# Changing a nanobody against an organic solvent tolerance-like protein

Target sequence: MNLGTRKVRAYGDADRFVVADNGGIYTRLRVAVSGNSVYIATATVLFRNGDAVTYQIDALIEQGTVSGAVDLPGGGRAIVHVDMLYRRRRNGKGVAVVTLQGLTA

Starting nanobody sequence: EVQLVESGGGLVQAGGSLRLSCVASGIILRDRAIAWYRQPPGNERDWVATILYGGTMYADSVKGRFTVSRDNAKNTLYLQMNSLEPEDTATYYCWDRWNDIWGQGTLVTVSS

Modelled complex:
Amino acid sequence: MNLGTRKVRAYGDADRFVVADNGGIYTRLRVAVSGNSVYIATATVLFRNGDAVTYQIDALIEQGTVSGAVDLPGGGRAIVHVDMLYRRRRNGKGVAVVTLQGLTA
Amino acid sequence: EVQLVESGGGLVQAGGSLRLSCVASGIILRDRAIAWYRQPPGNERDWVATILYGGTMYADSVKGRFTVSRDNAKNTLYLQMNSLEPEDTATYYCWDRWNDIWGQGTLVTVSS
Repeated sequence: MNLGTRKVRAYGDADRFVVADNGGIYTRLRVAVSGNSVYIATATVLFRNGDAVTYQIDALIEQGTVSGAVDLPGGGRAIVHVDMLYRRRRNGKGVAVVTLQGLTA
Repeated sequence: EVQLVESGGGLVQAGGSLRLSCVASGIILRDRAIAWYRQPPGNERDWVATILYGGTMYADSVKGRFTVSRDNAKNTLYLQMNSLEPEDTATYYCWDRWNDIWGQGTLVTVSS
């Protein structure tokens, strides 16, 4: 499930991926990257019940690939938003496109 | 109304240290992506660092010398600058990425 797409234009950026109210229950998250590669420092997930979890990703995700999936706690959770701290590669290719994906059971 | 106010700038000798503050009102800093930028005289604003929750990132030019931290009780973001060089001379700004709100800036001058 596509939970949102953001363009990363700046070197050193942060974006909020707001998940629609009628979104599903997700057990895992991953990130698809295109255009340019992106280093992801952290992803912070706010759940519907008010809990938040910060995942230390610390990984370069190459353009044209998807990240490994991270498991969400509790066997499936409703998500309010995901905040990501990242930067695109400085290599003349410009904008990276980041798509957040939610996986169901 | 969202406001960001920087302070702590001044004149410092090369090799010295300085701590800048960014005091926020109208938002809770813990929940925001806040960045430090700097503008050297006659140049464009250049990214320095970003903090979001417990995550931080730094520009390569300041990594290892500058540290961002946060005091939630005072709703204040800090930039600790160590081992300052003349090239660090600039007006330093804090920026709320998601509201696109800038502070007024604080001038740091590093002399040789």

The target is an organic solvent tolerance-like N-terminal domain-containing protein from unclassified Rhodobacterales. The site lies mostly on strands, with a charged stretch (D13, D15, R16) and a patch around A41 and L85, flanked by D83 and R87. Numbering is sequential along each chain, not by an antibody scheme.

All structures and binding outcomes here are computed, not measured. Each mutant is made from and compared with the reference, the best design so far.

## M57T

What happens when methionine in the binder's CDR2 becomes threonine?

Prediction: Predicted affinity is much higher, and this mutant becomes the reference. M57 lies against target A41, L85, Y86 and R87, whereas T57 keeps only L85 and R87. Binder W98 also loses its hydrogen bond to the target's A14 backbone. These losses do not explain the gain.

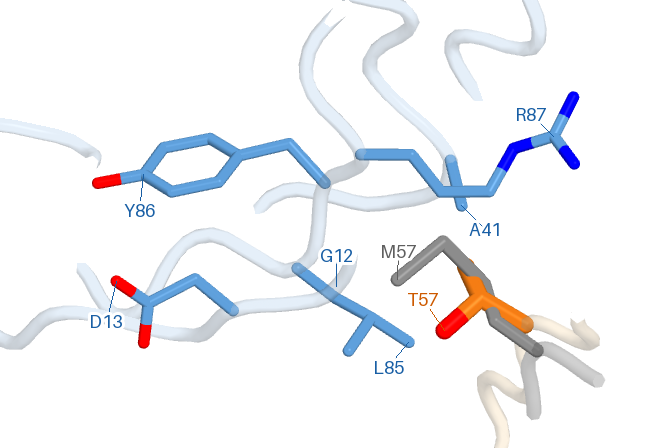
M57T near target A41, L85, Y86 and R87, with the old side chain gray, the new one orange and target residues blue. The close-ups each come from a single predicted structure, whose polar contacts are dashed; the description keeps to bonds found in a majority of the models.

## G54Y

How does tyrosine fare in place of a CDR2 glycine?

Prediction: The calculation strongly disfavors it. G54 only grazes target Q56, and the mutant cannot be placed reliably on the target. The large ring may crowd the interface or distort the loop.

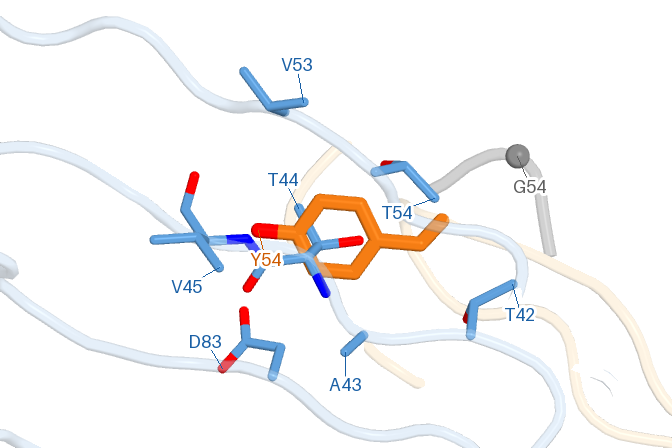
G54Y overlaid on the reference pose, near target T42, T44 and T54.

## T50F + Y53Q + R97W

What follows from changing CDR2 and CDR3 together?

Prediction: The mutant comes out far behind, with no dependable modelled complex. In the reference, T50 touches target L85, Y53 rests on target T44 and D83, and R97 forms salt bridges with target D13 and D15. Losing that charge pairing may contribute, but the changes are not separated.

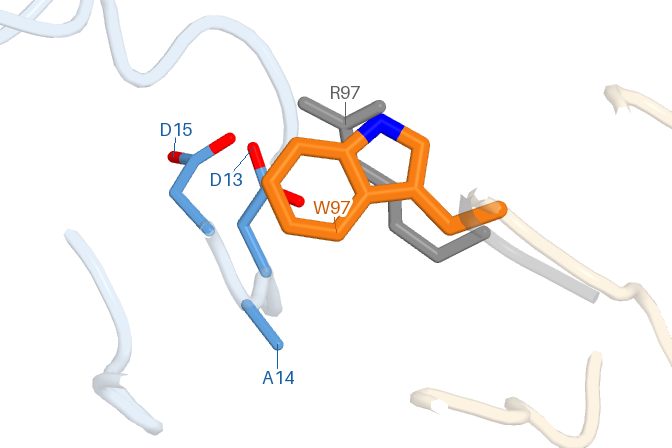
R97W overlaid on the reference pose, near target D13, A14 and D15.

## D31A + Y53N + R97H

What if all three CDRs receive a smaller residue?

Prediction: This combination is predicted to bind much worse, and its placement is uncertain. Binder D31 only brushes target R16, so the other changes are likelier causes. Asparagine lacks Y53's ring, and histidine, usually neutral, is a doubtful substitute for arginine beside two aspartates.

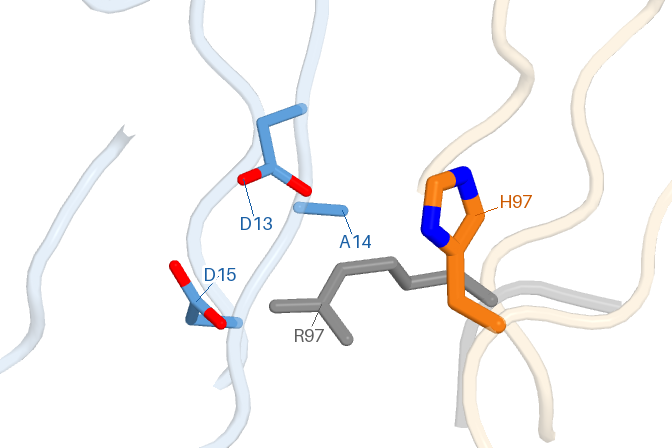
R97H overlaid on the reference pose, beside target D13, A14 and D15.

## L52T + G54I + Y58S

How does CDR2 respond to these three substitutions?

Prediction: They are predicted to be very harmful, leaving no clear binding arrangement. Binder L52 normally covers target D83 and L85, while Y58 hydrogen-bonds through its backbone to target R87. Less nonpolar surface at 52 or a branched residue at 54 could be responsible, as could the lost ring at 58.

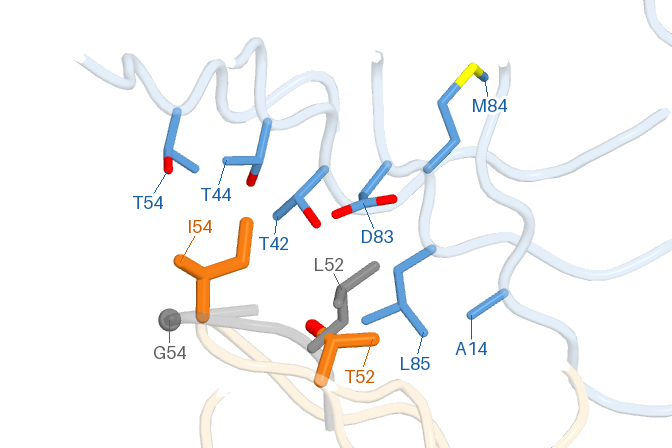
L52T and G54I with target T42, T44, D83 and L85.

## R97F

Can phenylalanine stand in for the CDR3 arginine?

Prediction: Predicted affinity is far lower, and no trustworthy pose emerges. R97 pairs with target D13 and D15 and hydrogen-bonds to the A14 backbone. A phenyl ring offers neither charge nor a hydrogen-bond donor, so it probably suits this acidic patch poorly.

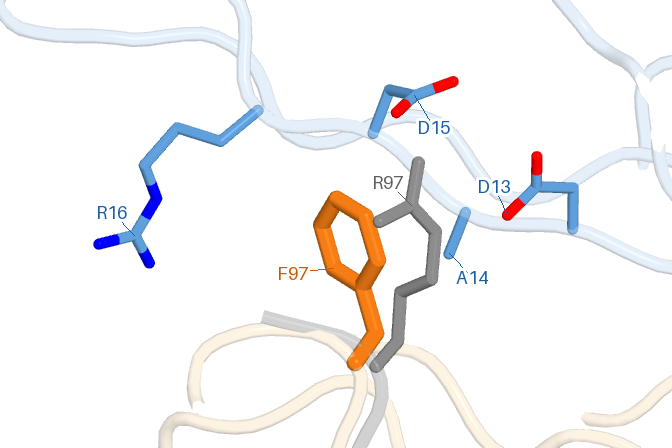
R97F overlaid on the reference pose, near target D13, D15 and R16.

## A33P + Y53T + W98K

What happens when CDR1 gains a proline and two aromatic residues are replaced?

Prediction: The mutant falls far behind in the prediction, with its position unresolved. Binder A33 has little contact with target A14, but W98 lies across target D15, R16 and D83. Removing the rings at 53 and 98 may cost packing, and proline could reshape its loop.

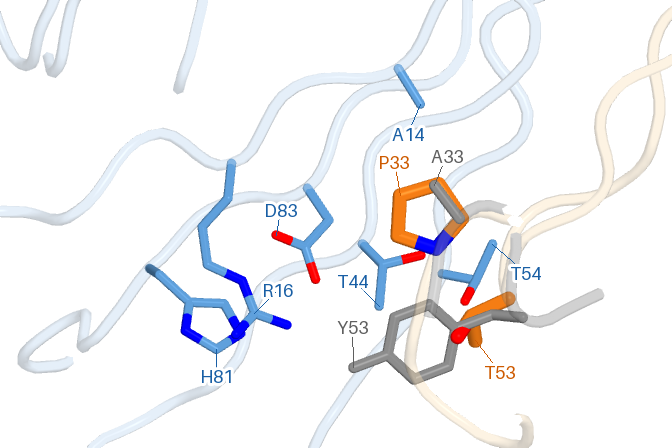
Y53T and A33P overlaid on the reference pose, near target A14, T44 and D83.

## G55N

What does asparagine do in place of the other CDR2 glycine?

Prediction: It is predicted to be helpful and joins T57 in the reference. G55 scarcely reaches target T42 and L85, whereas N55 sits against T42 and hydrogen-bonds to target Q56. Its amide plausibly suits these polar neighbours. Meanwhile, the hydrogen bond to the target's A14 backbone passes from binder R97 to W98.

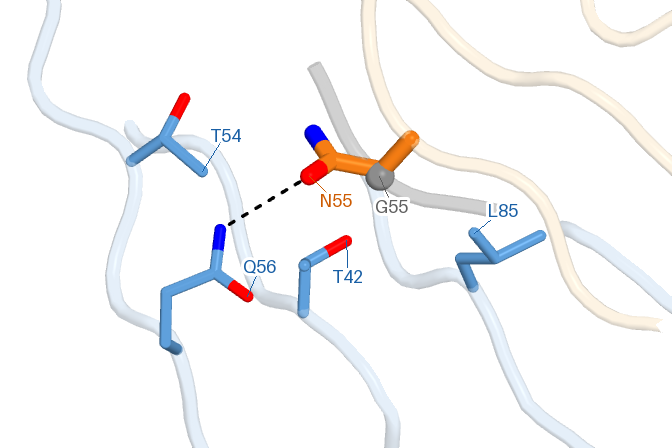
G55N with target T42, T54, Q56 and L85.

## W98K

How does lysine at binder position 98 fare on its own?

Prediction: The mutant is predicted to bind much worse and has no reliable placement. W98 contacts target D15, R16 and D83 and bonds to the A14 backbone. Although lysine could pair with an aspartate, the broad ring appears to matter more, and target R16 may repel the added charge.

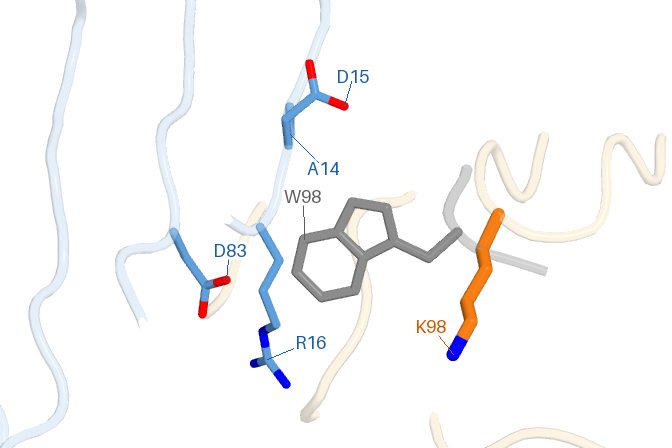
W98K with target A14, D15, R16 and D83.

## R97Q

What if binder position 97 stays polar but loses its charge?

Prediction: Predicted affinity is lower. Q97 hydrogen-bonds to target D13 and the A14 backbone, but the salt bridges to D13 and D15 are gone. The setback is milder than with phenylalanine, suggesting that hydrogen bonds partly replace charge pairing.

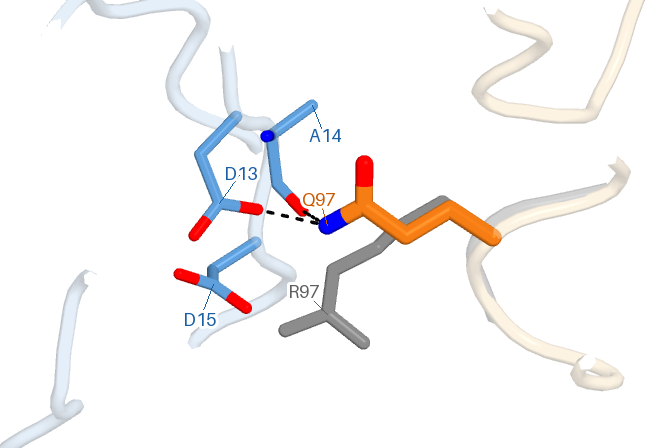
R97Q with target D13, A14 and D15.

## I28K

Does exchanging a CDR1 isoleucine for lysine matter?

Prediction: The change is predicted to be harmless but brings no gain, so the reference keeps I28. Neither residue makes lasting contact with the target.

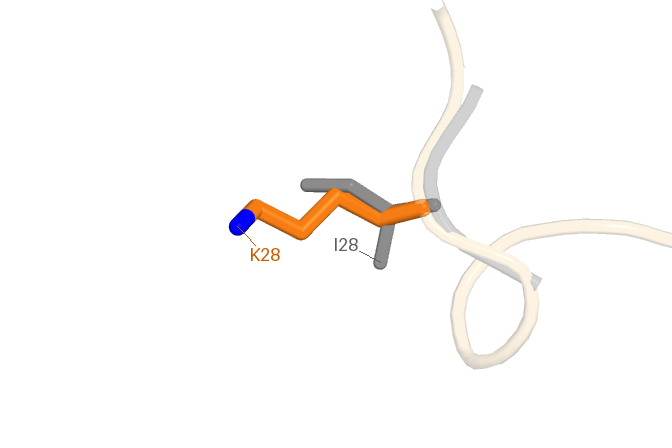
I28K, with no target residue close enough to be drawn.

## D31G + L52G + Y53P

What is the effect of two glycines and a proline?

Prediction: The set is heavily disfavored by the calculation, which finds no convincing complex. Binder D31 has no stable target contact, but L52 meets target D83 and L85, and Y53 now hydrogen-bonds to target R16 and D83. The changes probably strip away these contacts and may alter the CDR2 backbone.

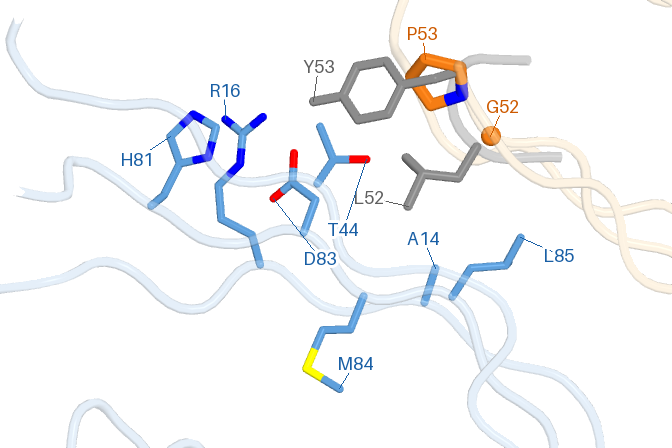
Y53P and L52G overlaid on the reference pose, near target R16, T44, D83 and L85.

## Y53N

How does asparagine at binder position 53 behave alone?

Prediction: It comes out behind in the prediction. N53 still touches target T44 and hydrogen-bonds to D83, but loses the tyrosine's packing against D83 and its bond to target R16. The ring's reach and surface seem useful here.

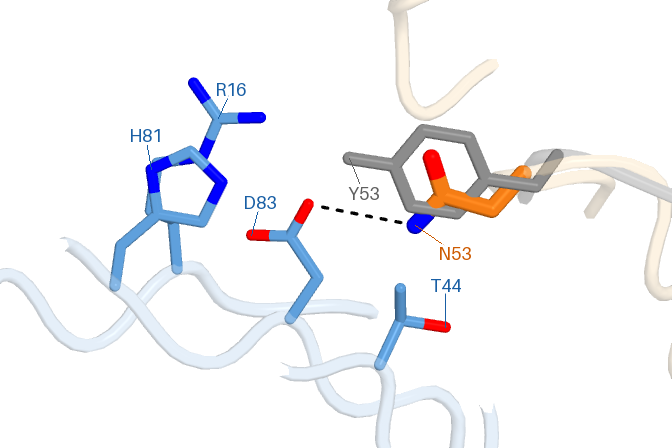
Y53N with target R16, T44, H81 and D83.

## L52G + Y53N + T57Y

What if CDR2 loses bulk at two positions and gains it at another?

Prediction: Predicted affinity is much lower, with no well-defined pose. Binder L52 and T57 both contact target L85 in the reference. The loss exceeds that of Y53N alone, which implicates L52G, T57Y or their combination with it.

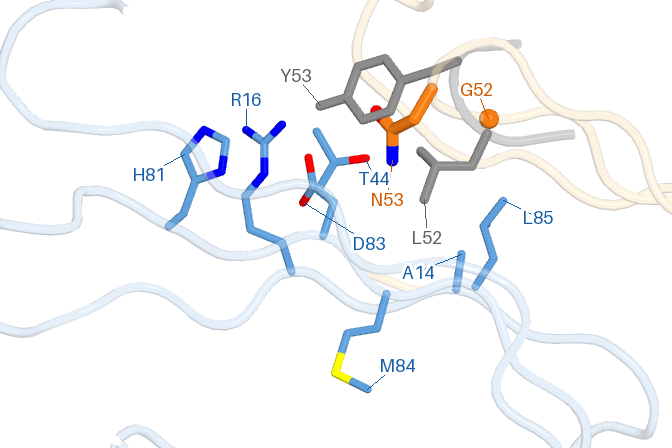
Y53N and L52G with target R16, T44, D83 and L85.

## R32H + G54E + T57L

What comes of two charge changes together with leucine at 57?

Prediction: The mutant is predicted to bind better, and all three changes enter the reference. L57 keeps threonine's contacts with target L85 and R87 and adds Y39, A41 and Y86. Binder positions 32 and 54 have no persistent target contact before or after. In CDR3, R97 stops packing against target D13 and takes back the A14 backbone bond from W98, which now rests against A14.

Leucine's wider nonpolar contact is a plausible cause, but no mutant isolates it, and methionine reaches most of the same residues yet trails threonine.

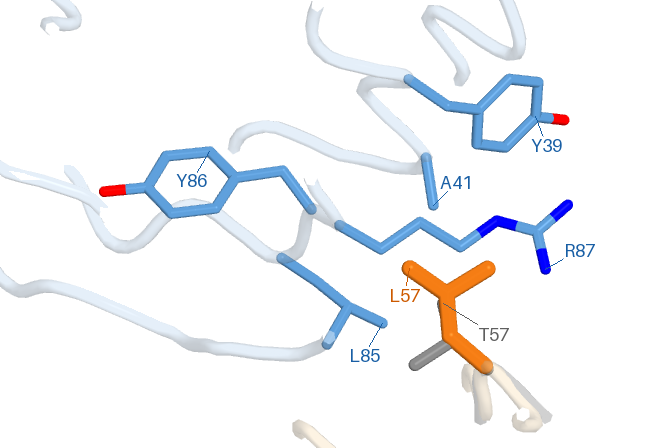
T57L with target Y39, A41, L85, Y86 and R87.

## N55Y

How does tyrosine compare with asparagine at binder position 55?

Prediction: Predicted affinity is about the same, and N55 stays. Y55 lies against target T42, T54 and Q56 but gives up the hydrogen bond to Q56. The added packing may offset that loss.

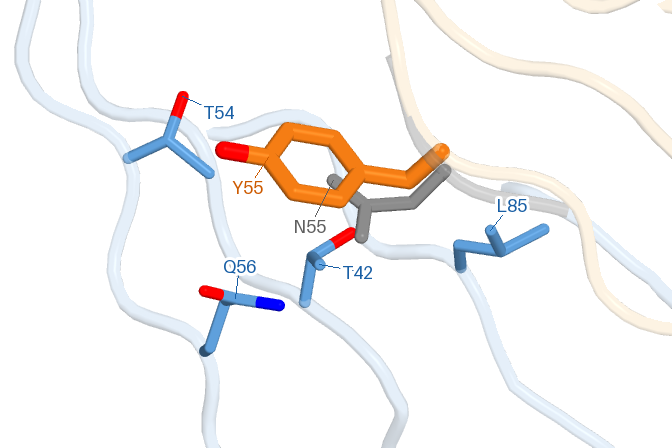
N55Y with target T42, T54, Q56 and L85.

## R32H + G54E + G55N + M57L

The best design overall carries these four changes and is predicted to bind far better than the start, with a confidently modelled interface.

Final sequence: EVQLVESGGGLVQAGGSLRLSCVASGIILRDHAIAWYRQPPGNERDWVATILYENTLYADSVKGRFTVSRDNAKNTLYLQMNSLEPEDTATYYCWDRWNDIWGQGTLVTVSS

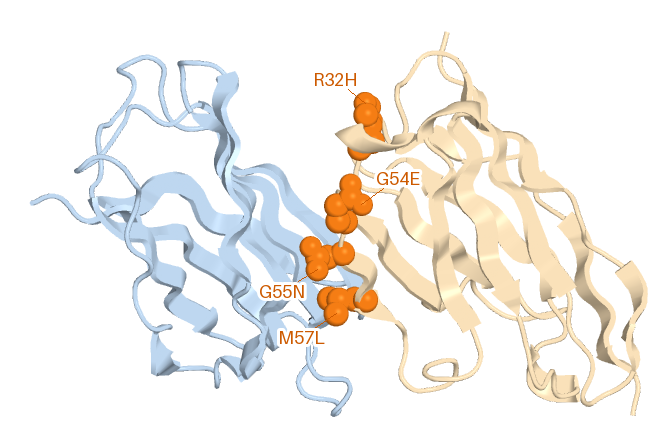
The whole final complex, with the target pale blue, the binder pale orange and side chains that differ from the start as orange spheres.

## What this target wants from a binder

In CDR3, the predictions favor arginine at 97 to pair with target D13 and D15, and tryptophan at 98 to cover target A14, D15, R16 and D83. In CDR2, they favor tyrosine at 53 against target T44 and D83, and asparagine or tyrosine at 55 to reach target T42 and Q56.

Binder T50, L52 and L57 surround target L85, although these choices are tested only in combinations. At 57, threonine is favored over methionine, and leucine belongs to the best set. Binder Y58 bonds through its backbone to target R87. The unchanged framework adds W47 against target Y11, G12 and R87, and salt bridges from D46 and D60 to target R90 and R87, respectively.

The predictions disfavor removing the charge at 97, exchanging the ring at 53 for asparagine or at 98 for lysine, and placing tyrosine at 54, though glutamate is accommodated there in combination. Every combination that shrinks L52 is also strongly disfavored.